Designing a minibinder against a Vibrio N-acetyltransferase

The target is an N-acetyltransferase from Vibrio, possibly a single domain of it.

Target sequence: MQDKRVKGVYSSYFQFNNERTLSTDVKSELFSSEFEGCSVFIDNTRKYDNQIIIHGVCTIGDLESHLGLYKHDFSPEISIEPQAITNELKAWLSSSEFVPAYEHEFLELRAVNYVAHEEVSEEVTVERWTHDNVDAFLTLLKTSGLECSDEIWDKKRSFYCTDTFRCYVAKINGEPCAWATSFV

Starting binder sequence: MLVLKIAFLLPPYASGRRPPSETVYLDVVEDSEIEELSKEVLRAFVINGRDEQAEPLFSRTIFAPKGS

Modelled complex:
Amino acid sequence: MQDKRVKGVYSSYFQFNNERTLSTDVKSELFSSEFEGCSVFIDNTRKYDNQIIIHGVCTIGDLESHLGLYKHDFSPEISIEPQAITNELKAWLSSSEFVPAYEHEFLELRAVNYVAHEEVSEEVTVERWTHDNVDAFLTLLKTSGLECSDEIWDKKRSFYCTDTFRCYVAKINGEPCAWATSFV
Amino acid sequence: MLVLKIAFLLPPYASGRRPPSETVYLDVVEDSEIEELSKEVLRAFVINGRDEQAEPLFSRTIFAPKGS
Repeated sequence: MQDKRVKGVYSSYFQFNNERTLSTDVKSELFSSEFEGCSVFIDNTRKYDNQIIIHGVCTIGDLESHLGLYKHDFSPEISIEPQAITNELKAWLSSSEFVPAYEHEFLELRAVNYVAHEEVSEEVTVERWTHDNVDAFLTLLKTSGLECSDEIWDKKRSFYCTDTFRCYVAKINGEPCAWATSFV
Repeated sequence: MLVLKIAFLLPPYASGRRPPSETVYLDVVEDSEIEELSKEVLRAFVINGRDEQAEPLFSRTIFAPKGS
């Protein structure tokens, strides 16, 4: 069961990720909608931003109709939350040539309940990087295997290290070891 | 509510692999809490591999087109 606030934030974050992607400079054509217990994301200009998310009860016929909205080379991933899994749905997925790929777990943390960690004498520091550091942030992402042309970066850099997309870098003894982004 | 995505860098010799990542939904009361909480959560993940105060919210099993 998914909180209405969580569904709204997920949808906004999905759209933001679709626009800010460093893998292409093609203009976004993302379409999103909901039917029954499902959320639909379609962008026939992005290979990886095509998803049908099954949160609850939905009919196979309607699922088949929505699959028809995707172009051949842009078939979606189908994500199923545990409360929506049925033998009928599994059989339909198998017959429709979908195979299990992986699992995602999403976490929640409530500020009102959070107990700050005691300061320990460790060499771990965490910094928020500002837009003045944005090119350095791209360099950090490339260390993790990102490939991005200068032309795409020039078009996309305005999305990063901003008030709405904050970028944090953790260091051990001054050496970057992790990063985080917050979509606000 | 906001979304915090955390990713660990791979060691230099593992360059070119996808880093492990976690997605945490932060439920904050004041906008002024966002930066400090985000830093604290990232610090906890670096030190402990996770933040034990982050609890499972939902999960998804992903099915992909055969041959993808």

The structures here are computed models, and every effect described is read from a structure prediction model's interface score, not from an experiment.

1. I6F, E40W and V41F, made together on the starting design, are predicted to weaken binding. In strand 1, I6 only grazes the target's W179 and A180, while F6 settles against W179. In helix 1, E40 rests on the target's Y114; W40 keeps that contact and adds H117 and a hydrogen bond to Y114. V41 has only slight contacts in either form. The contacts mostly grow, so they do not explain the drop. The starting design remains the best design so far.

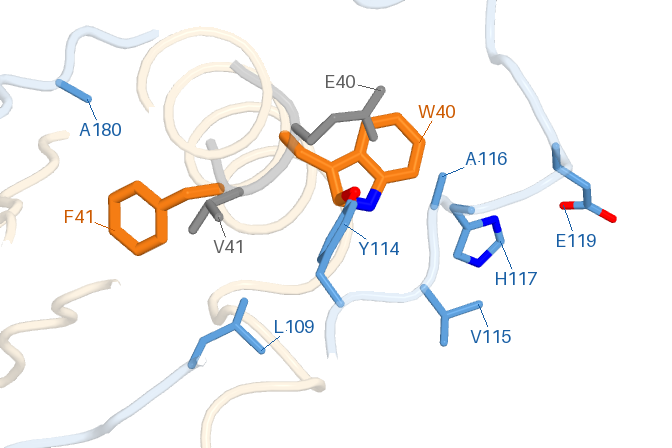
E40W and V41F near the target's Y114, H117 and A180, with the old side chains gray, the new ones orange and the target's residues blue. Only one of the repeated predictions is pictured each time, with dashes for its possible hydrogen bonds; the description keeps to bonds found in a majority of the models.

2. Y25W, P56V and A64F appear detrimental to binding in the model. Y25, in strand 2, packs on the target's V6, V9 and F106. W25 holds V6 and V9 but exchanges F106 for Y10 and L107. In strand 3, V56 adds L107 to P56's contact with E105, and F64 gains E77, A101 and Y102 where A64 has only its backbone bond to V99. Losing F106 may cost more than the new contacts return, though the three substitutions are not separated. None is kept.

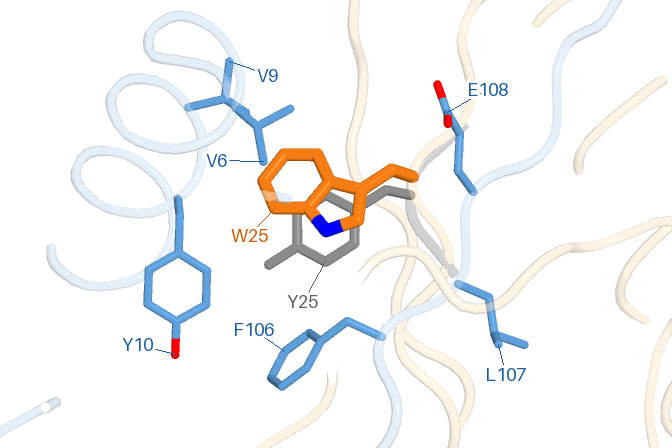
Y25W beside the target's V6, V9, Y10, F106 and L107.

3. According to the structural model, G16S, V24M and A54K decrease binding to the target. Residue 16 sits in a loop with no steady target contact before or after. In strand 2, V24 touches the target's L107 and E108, while M24 keeps only L107. K54 still packs on L107, as A54 does. Nearby, T23 loses its backbone hydrogen bond to L107 and its packing on F106, and that loosened strand pairing is a plausible cause. The best design so far is unchanged.

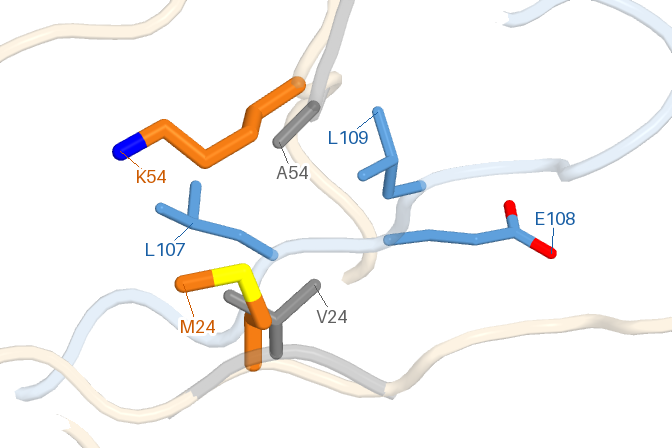
V24M and A54K around the target's L107, E108 and L109.

4. Looked at V3Y, V28F and A64F today. Predicted call: reduces binding. V3, in strand 1, packs on the target's Y13 and pairs through its backbone with F183; Y3 has no steady contact at all. In strand 2, V28 sits on A111, whereas F28 moves to R110. F64 again gains E77, A101 and Y102. The bulkier Y3 probably fits poorly at this edge, but the round cannot isolate it. All three substitutions are dropped.

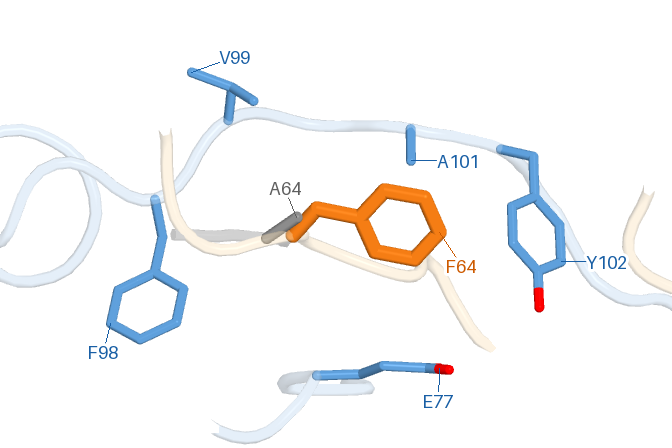
A64F near the target's E77, V99, A101 and Y102.

5. Our calculations indicate that D27Y, Q53G and L57W strongly disfavor complex formation with the target. D27, in strand 2, forms a salt bridge with the target's R5 and backbone bonds with L109 and A111; Y27 merely grazes L107. In the loop before strand 3, the side chain of Q53 bonds to the backbone of V115, and G53 has no side chain to do so. W57 keeps L57's contacts with V6, L107 and E108. The lost charge opposite R5 is a likely contributor. The starting design stays in front.

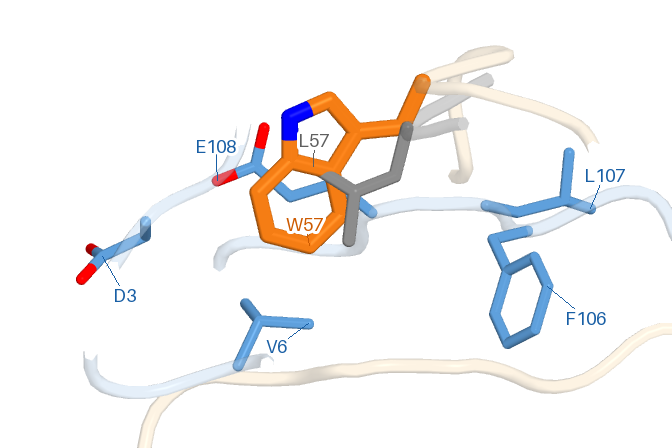
L57W beside the target's V6, F106, L107 and E108.

6. E40Q, I47V and L57V are predicted to have essentially no effect on binding. Q40 stays on the target's Y114 and adds A116, and V47, also in helix 1, keeps I47's contact with V124. In strand 3, V57 retains the backbone bond to F106 and the contact with E108 but gives up V6 and L107. These are modest changes of size or charge, which may be why the interface absorbs them. With no gain, they are not carried forward.

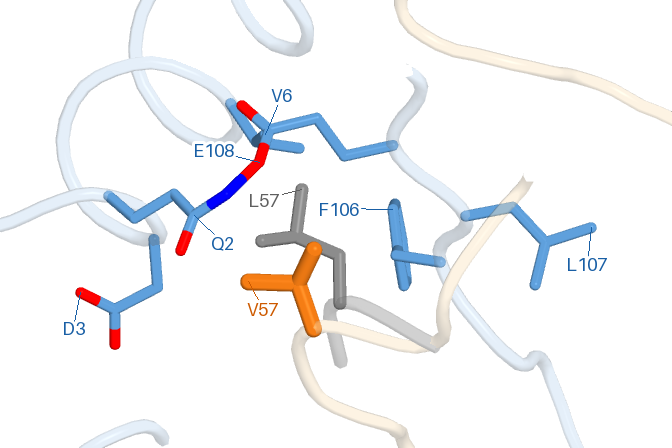
L57V near the target's V6, F106, L107 and E108.

7. T23V, D27Y and E33D appear detrimental to binding, by the model's estimate. T23 packs on the target's F106 and pairs through its backbone with L107; V23 has only slight contacts there. Y27 packs on V6 and E108 but again lacks the salt bridge to R5. At the start of helix 1, D33 packs on A111, which E33 only grazes. Loss of the negative charge at 27 fits this result as it did the earlier one, though D27Y has never been tried alone. The best design so far stands.

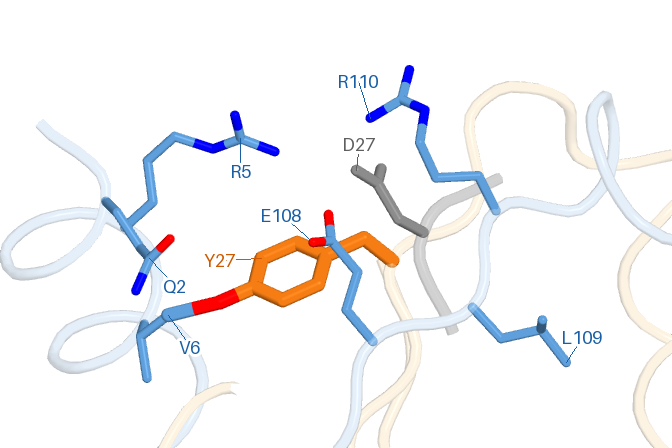
D27Y near the target's R5, V6, E108 and R110.

8. According to the structural model, I6E, R43K and A64V increase binding to the target. E6 gains a hydrogen bond to the target's Y13 and packs on it, where I6 only grazed W179 and A180. In helix 1, K43 gives up R43's salt bridge with E119 and its bond to the backbone of V124, keeping only the packing on V124. V64 adds contacts with E77 and A101. A polar side chain plausibly suits Y13's hydroxyl, but the credit belongs to the set. All three are carried forward in the new best design so far.

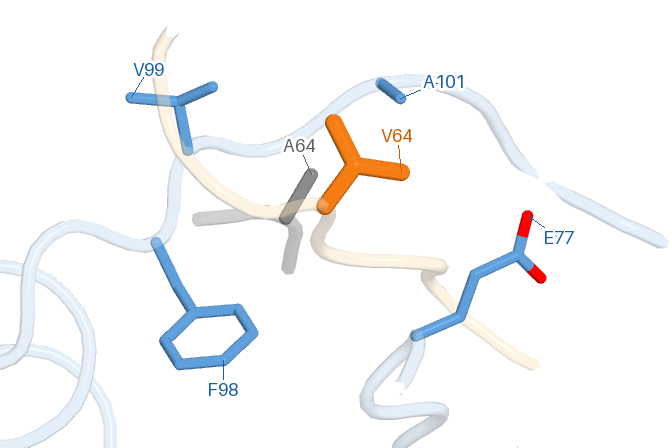
A64V near the target's E77, V99 and A101.

9. Looked at L10M, E40H and I62L today. Predicted call: does next to nothing to binding. L10, in the loop after strand 1, packs on the target's L140, P176, C177, A178 and W179; M10 keeps them all and adds T143. H40 still rests on Y114 but loses E40's hydrogen bond to it. In strand 3, L62 keeps its backbone bonds to A101 and Y102 while shedding E77, S79 and H104. M and L are both flexible and greasy, which may explain the tolerance at 10. The substitutions are set aside.

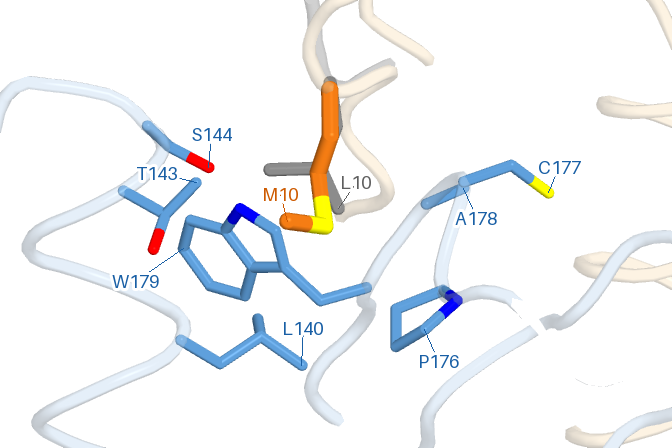
L10M among the target's L140, T143, P176, C177 and W179.

10. Our calculations indicate that V24M, D31Q and E33L strongly disfavor complex formation with the target. At the start of helix 1, D31 makes a salt bridge with the target's R166; Q31 only grazes V184. M24 loses E108 and barely holds L107, and L33 has no steady contact where E33 had a slight one. Uncharged Q cannot replace the salt bridge, a likely part of the loss. The design from round 8 remains the best so far.

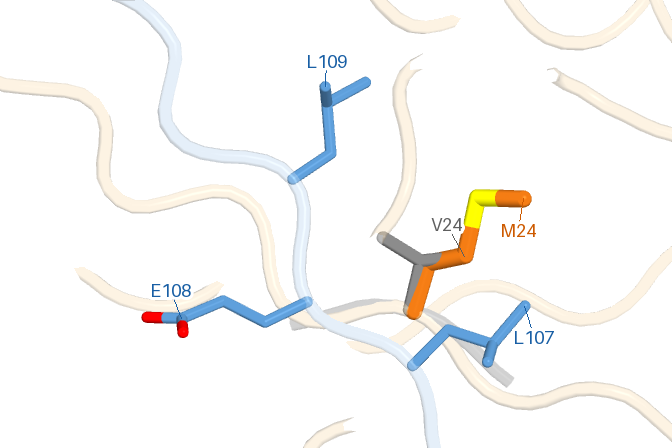
V24M near the target's L107, E108 and L109.

11. Y25E, K39G and V46A are predicted to weaken binding severely. E25 abandons the target's V6, V9 and F106, along with the backbone bonds to L107 and L109. In helix 1, K39 packs on V126 and Y168, but G39 barely reaches V126; V46 packs on V124, I172 and C177, while A46 makes only slight contacts. A charged side chain is probably a poor match for the greasy patch under residue 25, though all three positions lose contact. Nothing is kept.

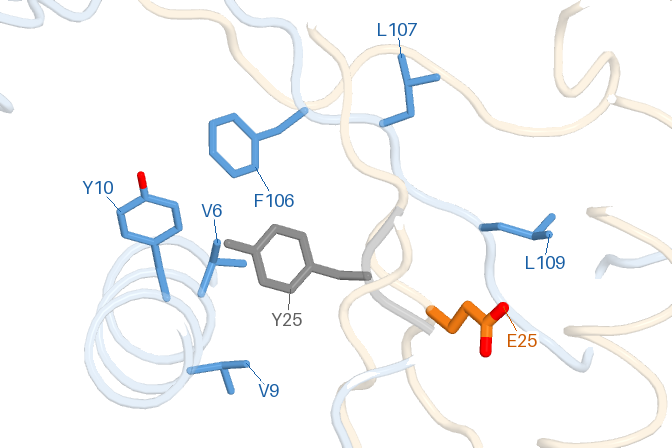
Y25E near the target's V6, V9, F106, L107 and L109.

12. L9Q, S38N and E40K appear strongly detrimental to binding in the prediction. L9, in strand 1, only grazes the target's C177 and A178, and so does Q9. N38 packs on Y168 as S38 does, and bonds to both Y168 and S182. K40 packs on Y114 and A116, with its backbone now bonding to Y114. Elsewhere, E6 stops packing on Y13. The contacts at the changed positions hold up well, so they leave the large loss unexplained. The best design so far does not change.

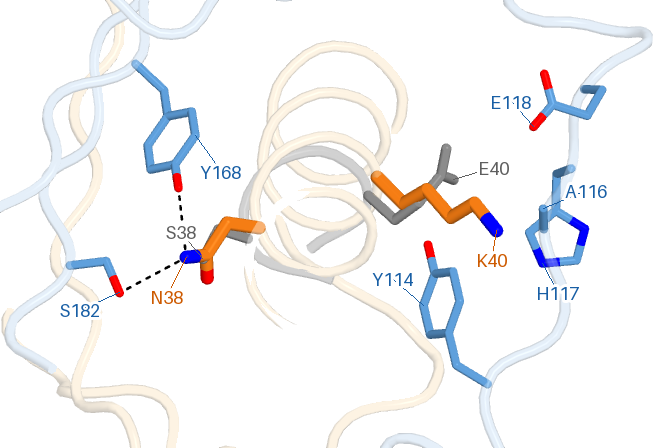
S38N and E40K near the target's Y114, A116, Y168 and S182.

13. According to the structural model, L9N, L42Q and D51Y greatly decrease binding to the target. L42, in helix 1, packs on the target's V126, Y168, A170, W179 and A180; Q42 loses A170 and W179. N9 makes only slight contacts, as L9 does, and Y51 loses D51's faint touch on Y114 and H117. Neighboring L10 also loses its backbone bond to C177. Polar Q is probably ill suited to the greasy surface under 42, but the round does not isolate it. The three are discarded.

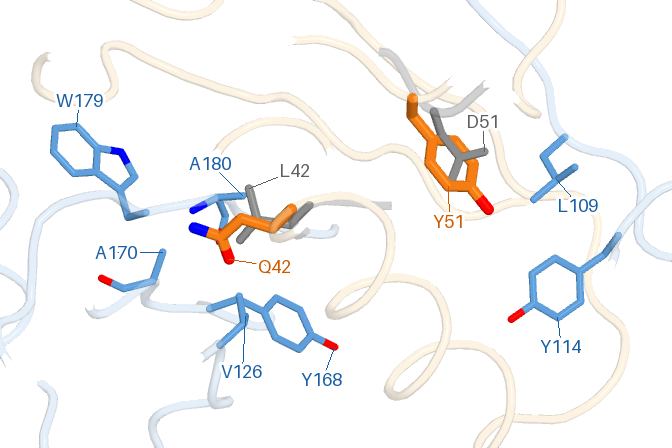
L42Q and D51Y near the target's Y114, V126, Y168, A170 and W179.

14. Looked at L2M, L9F and L10A today. Predicted call: reduces binding. L2, in strand 1, packs on the target's R5, V6 and V9, whereas M2 shifts to S182 and V184. F9 only grazes A178. A10 keeps C177 but loses L140, P176, A178, W179 and the backbone bond to C177. A is probably too small to fill the space that L10 occupies. The best design so far keeps all three leucines.

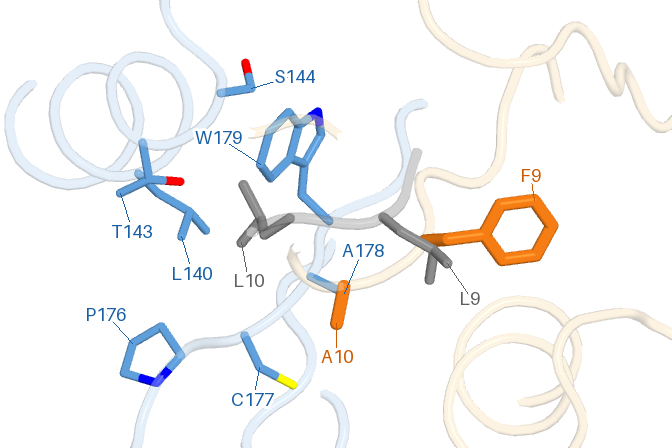
L9F and L10A near the target's L140, P176, C177, A178 and W179.

15. Our calculations indicate that E6R, F8M and E55F disfavor complex formation with the target. R6 loses both the hydrogen bond to the target's Y13 and the packing on it, keeping the backbone bond to T181. M8 holds F8's contacts with W179, and F55 retains E55's backbone bond to E108. The clearest local loss is therefore at Y13, a reasonable but unproven explanation. E6 stays in the best design so far.

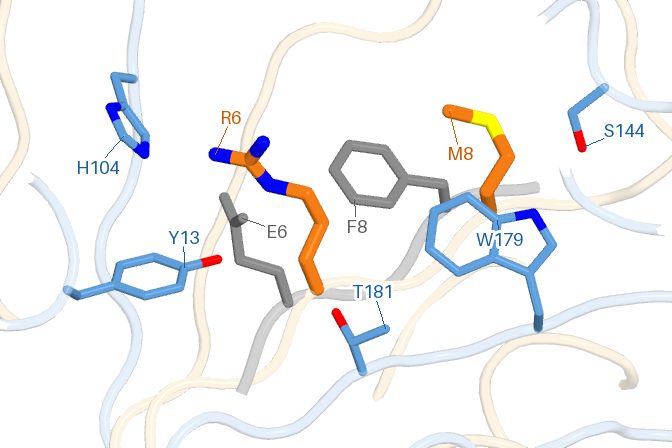
E6R and F8M near the target's Y13, W179 and T181.

16. Y13D, L42W and R60N are predicted to weaken binding severely. The binder's own Y13, in the loop after strand 1, packs on the target's I172 and C177; D13 touches nothing steadily. W42 loses A170 and W179, as Q42 did. In strand 3, R60 forms a salt bridge with E81, while N60 bonds to S79 and only packs on E81. N carries no charge to pair with E81, which probably accounts for some of the loss. None is adopted.

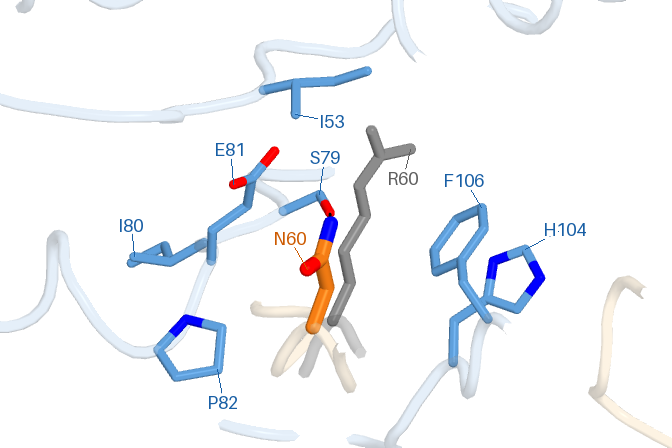
R60N near the target's I53, S79, I80, E81 and F106.

17. L37I, S38P and V46T appear strongly detrimental to binding in the model. All lie in helix 1. L37 packs on the target's A111 and Y114, but I37 only grazes S182. P38 trades Y168 and the bond to S182 for Y114, and T46 leaves V124, I172 and C177 for A178, W179 and A180. Proline often disrupts helices, so a displaced helix is a plausible reading. The best design so far is still the one from round 8.

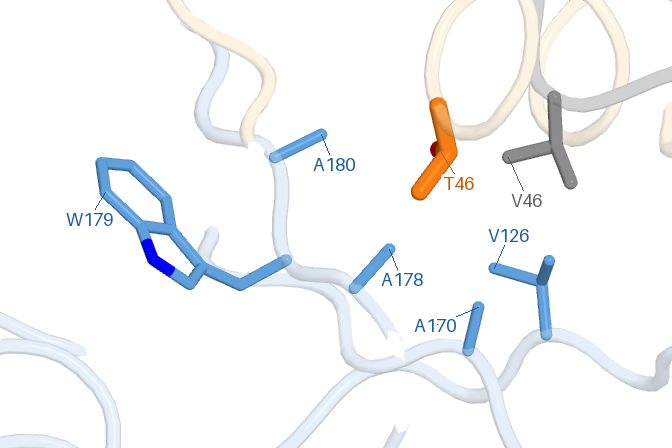
V46T near the target's A170, A178, W179 and A180, with the old binder laid onto the new pose.

18. According to the structural model, Y25F, E40R and Q53N increase binding to the target. F25 keeps the target's V6 and F106 and both backbone bonds, losing only V9. R40 still packs on Y114 without E40's hydrogen bond. N53 keeps the bond to the backbone of V115 and the contact with Y114, exchanging V115 packing for L109. F preserves the aromatic ring without a hydroxyl, which plausibly suits the greasy patch, but the gain belongs to all three. They are carried forward.

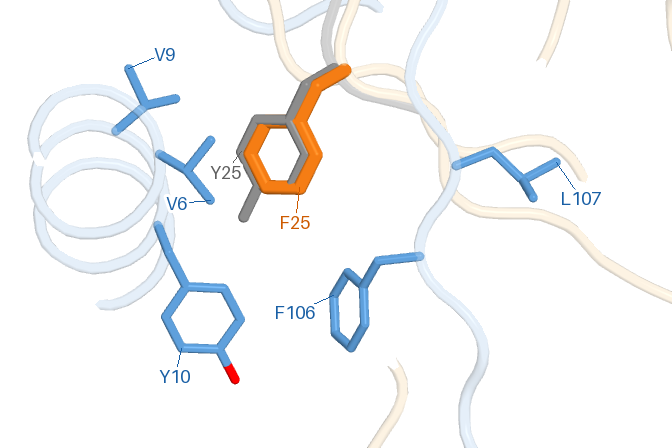
Y25F near the target's V6, V9, F106 and L107.

The best design overall combines I6E, R43K and A64V with Y25F, E40R and Q53N, and is predicted to bind better than the starting design.

Final binder sequence: MLVLKEAFLLPPYASGRRPPSETVFLDVVEDSEIEELSKRVLKAFVINGRDENAEPLFSRTIFVPKGS

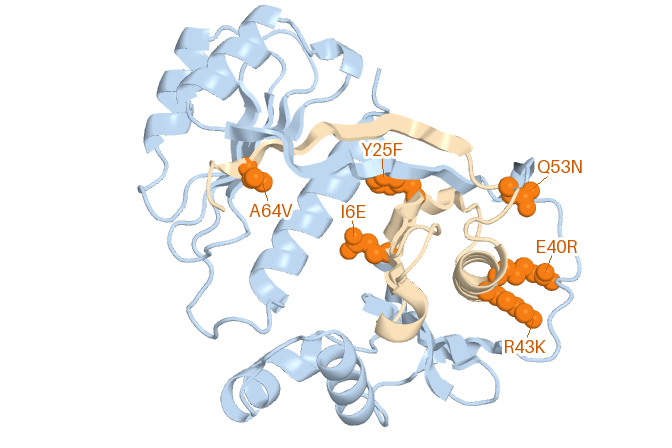
The whole final complex, with the target pale blue, the binder pale orange and the side chains that differ from the start shown as orange spheres.

What this target wants from a binder

The predictions favor an aromatic residue at 25, in strand 2, lying on the target's V6 and F106; F and Y serve, while W and E appear only in losing rounds. They also favor negative charge at 27 and 31, facing the target's R5 and R166, and positive charge at 60, facing E81. At 6, E beside the target's Y13 looks better than F or R.

Along helix 1, L at 42 and V at 46 hold greasy surface, and every replacement tried there came with a large predicted loss. In the loop after strand 1, position 10 wants a long greasy side chain: M is tolerated, A probably not. Position 53 favors a side chain that can bond to the backbone of V115, as Q and N do and G cannot. Position 40 is more forgiving, since Q, H and R all hold Y114 without a predicted penalty, though W and K sit in losing sets.

What to avoid, then, is charge on the greasy patches, loss of the salt bridges, and proline or glycine within helix 1. More contact is not enough: F64 touches more of the target than A64, yet both of its rounds fell, while the smaller V64 belongs to a winning set. Because substitutions always came in threes, each of these lessons is a lead to test singly.